The target is a YgjP-like metallopeptidase domain-containing protein from Kangiella.

Target sequence: MKQEGINNLNSFDYEVVRSDRKTLSIEVHHQKVKVRAPQKAPDDWIENFVYQKAQWIARKLVEQAEKNESRIKLQTGEEVSFMGRQRVLEVTQGASKIQLSDNELLIRTKELTHESMAKQLDRWLLNQAKELLPQKVQSWAEVMGLQKKLTGVRFRKTKTQWGHCTRQGMVQLNQLILLTPMFVIDYLIIHELSHLKHLNHSKRFWALVEKYCPDYQKAEVWLKQYGHSVWY

Starting binder sequence: MLEVMKKVAGMTVLEIHKFLETLDDWHMLNVIEEDEDGEITALEVQLFFKDGTEREFFYSKNEDGEWDVDEIL

Modelled complex:
Amino acid sequence: MKQEGINNLNSFDYEVVRSDRKTLSIEVHHQKVKVRAPQKAPDDWIENFVYQKAQWIARKLVEQAEKNESRIKLQTGEEVSFMGRQRVLEVTQGASKIQLSDNELLIRTKELTHESMAKQLDRWLLNQAKELLPQKVQSWAEVMGLQKKLTGVRFRKTKTQWGHCTRQGMVQLNQLILLTPMFVIDYLIIHELSHLKHLNHSKRFWALVEKYCPDYQKAEVWLKQYGHSVWY
Amino acid sequence: MLEVMKKVAGMTVLEIHKFLETLDDWHMLNVIEEDEDGEITALEVQLFFKDGTEREFFYSKNEDGEWDVDEIL
């Protein structure tokens, strides 16, 4: 059975899957929404449940859809940012190597397929993040007075997140932030560090972000408009 | 709770729903990434309890193929 959900932002379709269960759950998968419900759950109970959660659902659907838009073409002549400075890609065939110079980013692979080049770049960016970003995160933590709450820094390339902060005080960052402008990199670090003090996105959370990143809204606008452009 | 939620890593969608029903009043599951074989490699789970508390967990495989399981702030 398929239904349509409505929210303040967007409408979406959803499927109701009834089974031998006691509770409702919402599943977002492949840009599709399933509501798993007890066999005898009333239709209005399900509809109210979806209505109450519609903003969360719509946000997750948008996140899944936007990830494939506007990718970097891994071709010679393509421009790419690294740590806030533009480089021109140079792509050649040969023994695997990635080399950064003042004006170029060299990608050399045995196979000139997008998949092979992306794998090489994935490894290189992760290594660069591990080398460059922990000192930046630690420096901001010290400036913000949060160094004792920070338990570590970790890097993951995930499709829907620029980063998160764990309850144990670990800051995880997407290494693709290296391909964003420096003011965006700083914003993202300050944002995750602010979670060490304020768990949710309350007024106090944003006041803390603004204290150390007064122009944070410029970074949010940039991410909304161009964030997809750093994917490859 | 984190130790209990580590069991979700590596489960199929149906196994996850069955397991979570034993723990929460209701939950949301967002399947973020899958490998070429259709196995989940990243997901987000939000748990909602009768007392009004909410807890959020993020799951991802690292470069070594091991799971990182985080409770998110």

All structures and binding effects described here are computed, and none has been measured.

Round 1 makes the substitution Asp25Ile in a binder loop, where the aspartate only grazes target Thr23. Predicted affinity is much higher, and this variant becomes the running best. The isoleucine is equally peripheral, but binder Glu21 and Trp26 both gain contacts with Thr23, suggesting that the loop now positions its neighbours better.

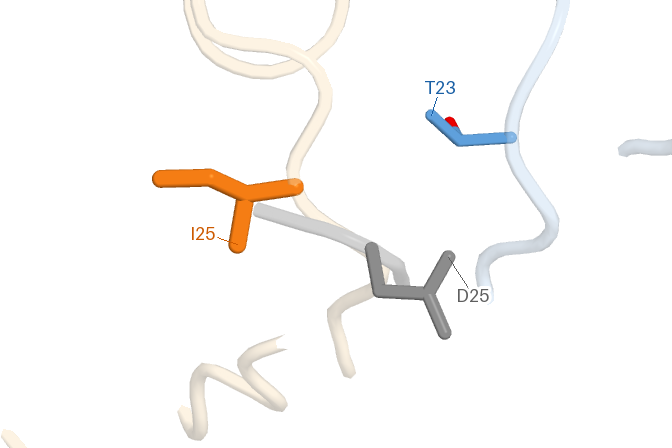
Asp25Ile beside target Thr23, with the old binder overlaid on the new pose, the old side chain in gray, the new in orange and the target in blue. Throughout, dashed lines are the polar contacts of just the one model drawn; the text goes by what most predictions agree on, which may be fewer bonds.

Round 2 tries Glu21Asp in the binder's second helix. The glutamate rests against target Arg21, Lys22 and Thr23, forming a salt bridge with the first and hydrogen bonds with the others. Predicted affinity is about the same, and the substitution is not kept. Aspartate loses the salt bridge but preserves the packing and hydrogen bonds, which may matter more.

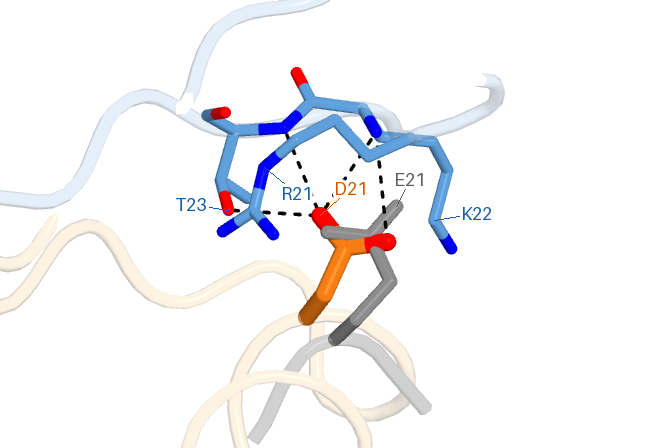
Glu21Asp with target Arg21, Lys22 and Thr23.

In round 3, Val13Ser replaces a valine in the same helix that lies against target Glu27. The variant is far inferior to the running best by the score. Serine hydrogen-bonds to Glu27, and binder Leu29 now touches that residue too. These gains apparently cannot replace valine's nonpolar bulk.

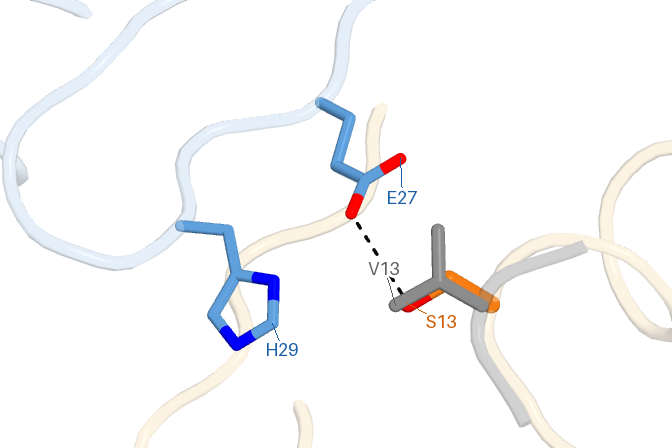
Val13Ser with target Glu27 and His29.

Round 4 places Asp68Pro in the binder's fourth strand, where the aspartate forms salt bridges with target Arg154 and Arg156 and also packs against Arg154. Predicted affinity is much lower. Proline makes no lasting target contact, and the binder shifts, with its Glu33 leaving target Lys159. The lost charge probably contributes, and proline's lack of a backbone NH may also disturb the strand.

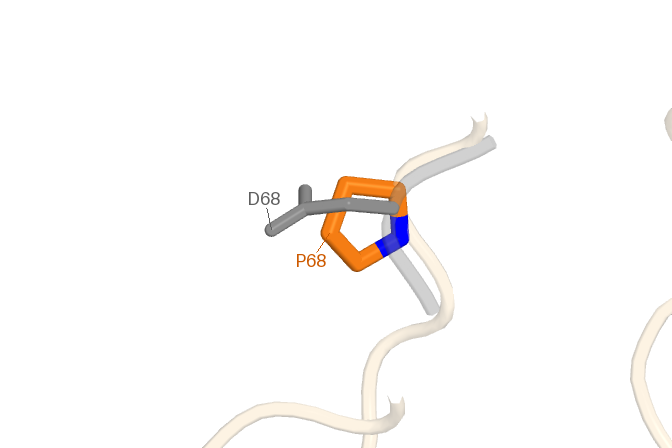
Asp68Pro, with the old binder overlaid on the new pose.

Round 5 changes the same arginine-bound aspartate with Asp68Glu. By the score, the result is far inferior to the running best. Glutamate retains the salt bridge to target Arg156 but loses Arg154. Negative charge alone thus seems insufficient: the shorter side chain probably places its carboxylate where Arg154 can use it.

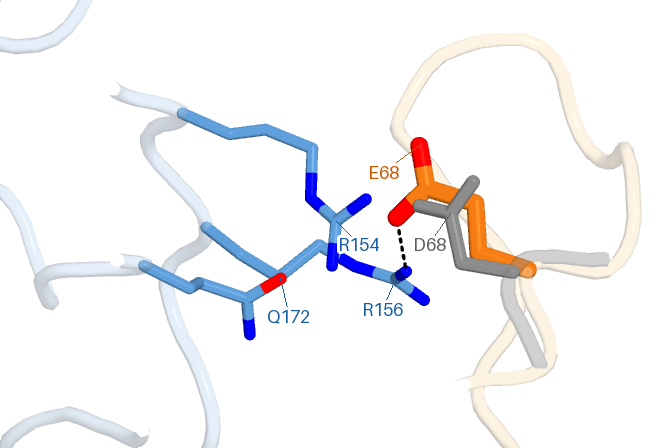
Asp68Glu with target Arg154, Arg156 and Gln172.

Further along that strand, round 6 tests Glu71Val. The glutamate holds target Arg167 through a backbone hydrogen bond, packing and a salt bridge. Predicted affinity is much lower. Valine keeps none of these interactions and the binder changes pose, which suggests that the link to Arg167 anchors this end of the strand.

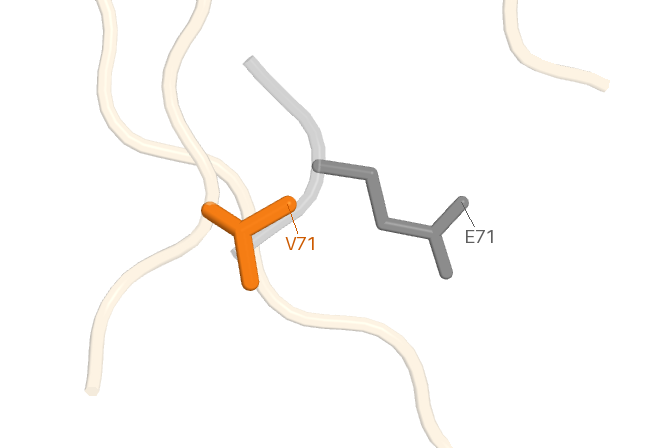
Glu71Val, with the old binder overlaid on the new pose.

Round 7 introduces Glu63Phe in a binder loop, where the glutamate brushes target Leu126. The variant is inferior by the score. Phenylalanine settles against target Asp122 and Arg123, charged residues that may offer a hydrophobic ring little shelter from water.

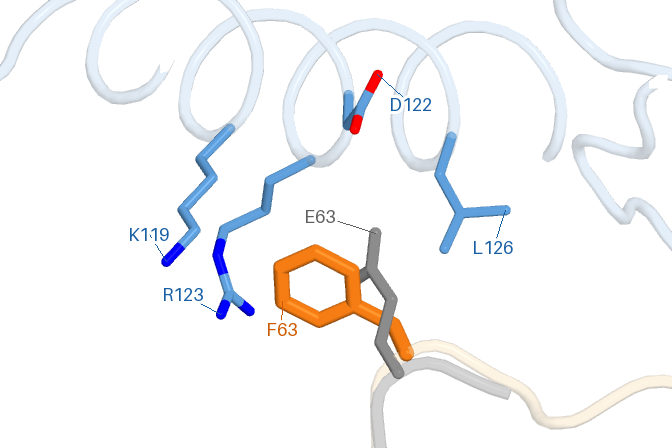
Glu63Phe with target Lys119, Asp122, Arg123 and Leu126.

In round 8, Asn62His alters a residue of the binder's third strand that makes only marginal contact with target Arg156. Predicted affinity is essentially unchanged, so asparagine stays. Histidine packs against Arg156, while binder Glu33 loses its hydrogen bond to the backbone of target Lys159. The gain and loss may cancel.

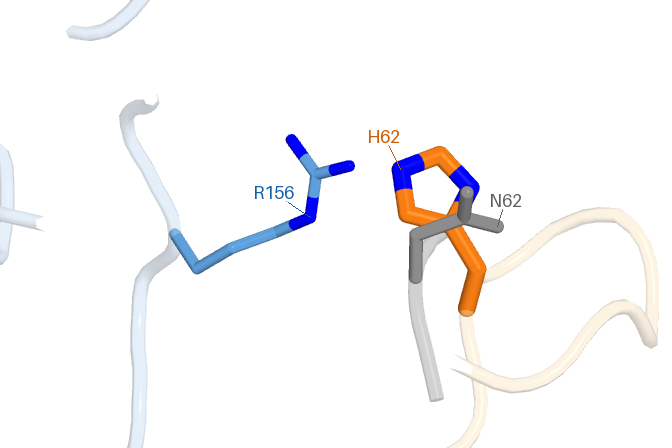
Asn62His beside target Arg156.

Round 9 makes Val31Gln in the binder's first strand. The valine's backbone hydrogen-bonds to target Val28 and Gln64, and the residue leans on target His29. Predicted affinity is lower. Glutamine gives up these contacts for hydrogen bonds to target Thr160 and Gln161, and binder Asn30 and Glu44 lose hold of target Lys60. The new bonds probably do not repay the disrupted pairing between binder and target strands.

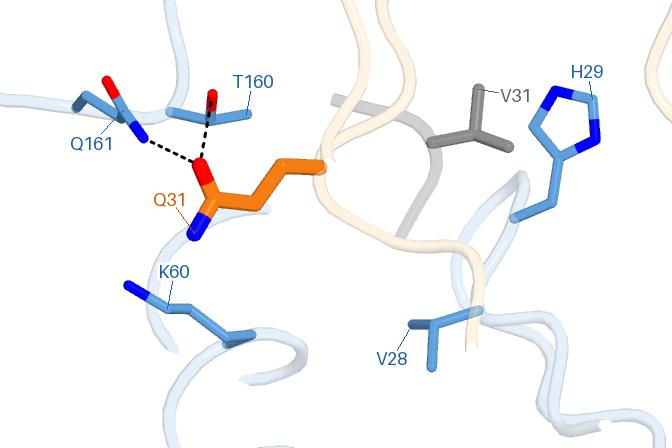
Val31Gln with target Val28, His29, Lys60, Thr160 and Gln161.

Round 10 applies Glu71Gln to the binder glutamate paired with target Arg167. It is inferior to the running best by the score. Glutamine has no persistent target contact, and binder Asp68 loses its salt bridge to target Arg156. Since this similarly sized amide lets go of Arg167 just as valine does, the negative charge is the likely requirement.

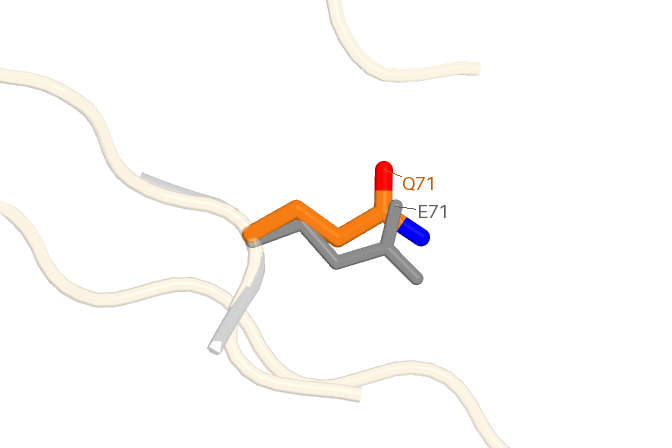
Glu71Gln, with the old binder overlaid on the new pose.

Round 11 tests Ala42Glu in the binder's second strand, where alanine has no consistent contact with the target. Predicted affinity is higher, and the running best becomes Asp25Ile+Ala42Glu. Glutamate reaches target Thr158 and Lys159 and hydrogen-bonds to the Lys159 backbone. Binder Glu33 gives up its own bond to that backbone and forms a salt bridge with target Lys67. The longer side chain seems to take over one task and free Glu33 for another.

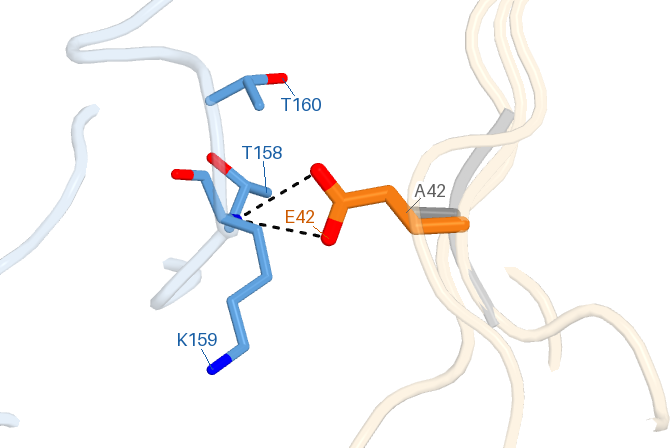
Ala42Glu with target Thr158, Lys159 and Thr160.

Round 12 repeats Glu21Asp on this new background, where the glutamate still engages target Arg21, Lys22 and Thr23. The variant is superior by the score, making Glu21Asp+Asp25Ile+Ala42Glu the running best. As in round 2, aspartate keeps everything except the salt bridge, so the contacts do not explain the different outcome. The comparison suggests that a substitution's value can depend on the rest of the sequence.

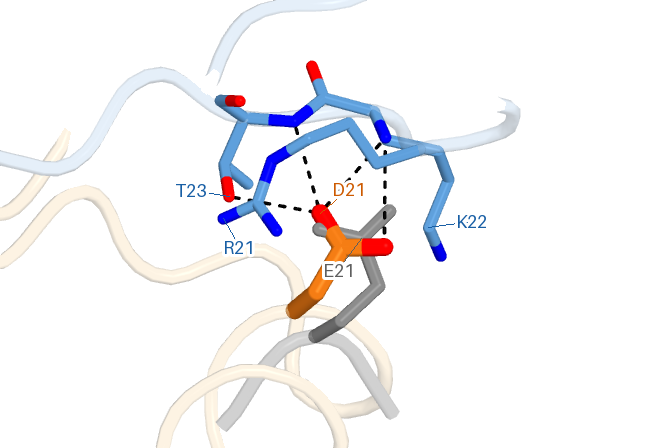
Glu21Asp beside target Arg21, Lys22 and Thr23.

In round 13, Asp70Glu lengthens a side chain on the binder's fourth strand. The aspartate forms a salt bridge with target Arg154, hydrogen-bonds to target His164, and lies against both His164 and Thr166. Predicted affinity is much lower. Glutamate keeps Arg154 and Thr166 but loses His164, probably because the extra methylene displaces the carboxylate from the histidine.

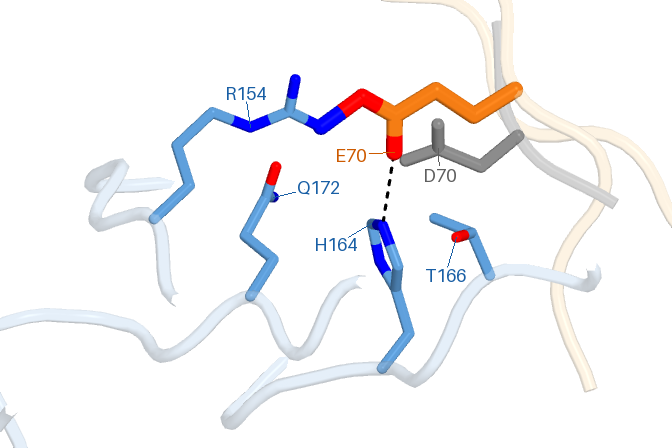
Asp70Glu with target Arg154, His164, Thr166 and Gln172.

Round 14 tries Val31Ile at the binder valine that contacts target Val28, His29 and Gln64. The variant is level with the running best by the score, and valine is retained. Isoleucine reproduces the same contacts. Unlike glutamine, it shares valine's nonpolar, β-branched character, which probably helps maintain the strand pairing.

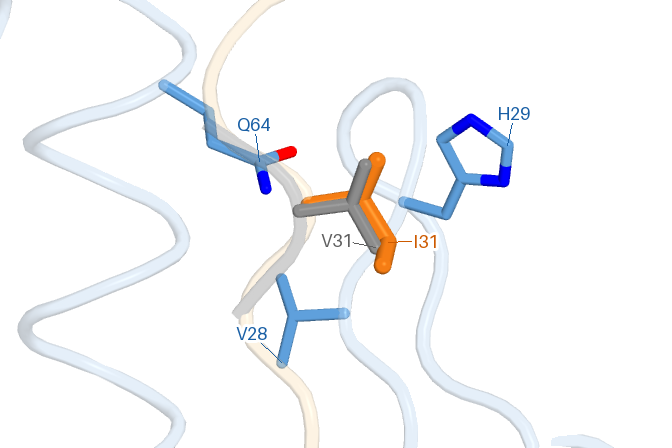
Val31Ile with target Val28, His29 and Gln64.

Round 15 makes Glu63Trp at the binder loop residue that skims target Leu126. Predicted affinity is much lower. Tryptophan rests against target Arg123. Together with the phenylalanine result, this suggests that large aromatics suit this charged patch poorly, although the contacts alone do not account for the size of the drop.

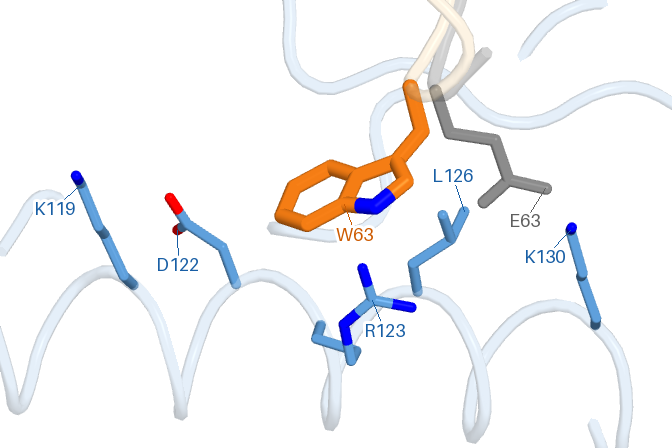
Glu63Trp with target Lys119, Asp122, Arg123, Leu126 and Lys130.

Round 16 places Ile32Leu in the binder's first strand, where isoleucine lightly touches target Lys67, Lys159 and Thr160. The result is far inferior by the score. Leucine packs against Thr160, which also gains contacts with binder Glu33 and Glu42, while binder Asp68 loses its packing against target Arg154. These changes do not clearly explain the penalty; losing a β-branched residue may make the strand less stable.

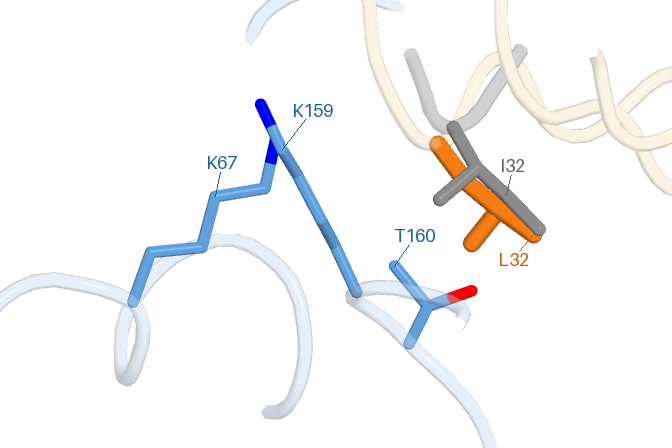
Ile32Leu with target Lys67, Lys159 and Thr160.

The best design overall is Glu21Asp+Asp25Ile+Ala42Glu. Its predicted affinity is much higher than that of the starting binder, and its interface is modelled with confidence.

Final binder sequence: MLEVMKKVAGMTVLEIHKFLDTLDIWHMLNVIEEDEDGEITELEVQLFFKDGTEREFFYSKNEDGEWDVDEIL

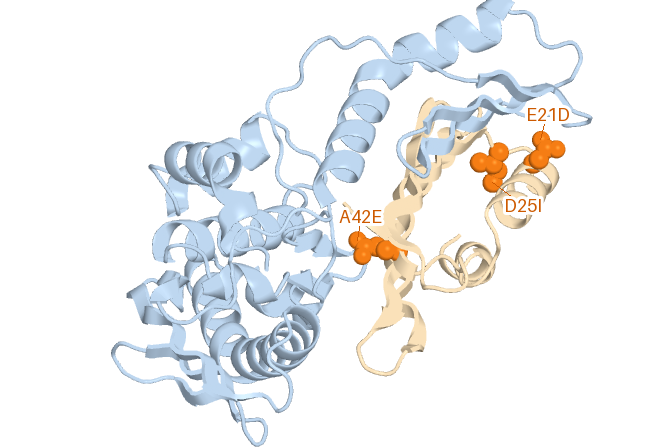
The whole final complex, with the target in pale blue, the binder in pale orange and the side chains that differ from the start as orange spheres.

The predictions favor a binder that pairs its backbone with the target in two places. In the first, binder His27, Leu29 and Val31 run along target Leu24 to Val28, while binder Trp26 and Met28 supply hydrophobic packing against target Phe49 and Trp56. Here β-branched residues are preferred: valine or isoleucine at binder position 31 and isoleucine at 32. In the second, binder Glu71 and Leu73 bond to the backbone of target Arg167 and Cys165. This region favors acidic side chains, with binder Asp68 and Asp70 serving target Arg154, Asp70 also holding target His164, and Glu71 pairing with Arg167.

Around these anchors, the modelled preferences are valine at binder position 13 against target Glu27, isoleucine at 25, and glutamate at 42 to reach the backbone of target Lys159. With that glutamate present, aspartate is favored at binder position 21. The predictions argue against lengthening binder Asp68 or Asp70, placing proline at 68, neutralizing Glu71, using serine at 13, glutamine at 31 or leucine at 32, and adding a large aromatic at 63.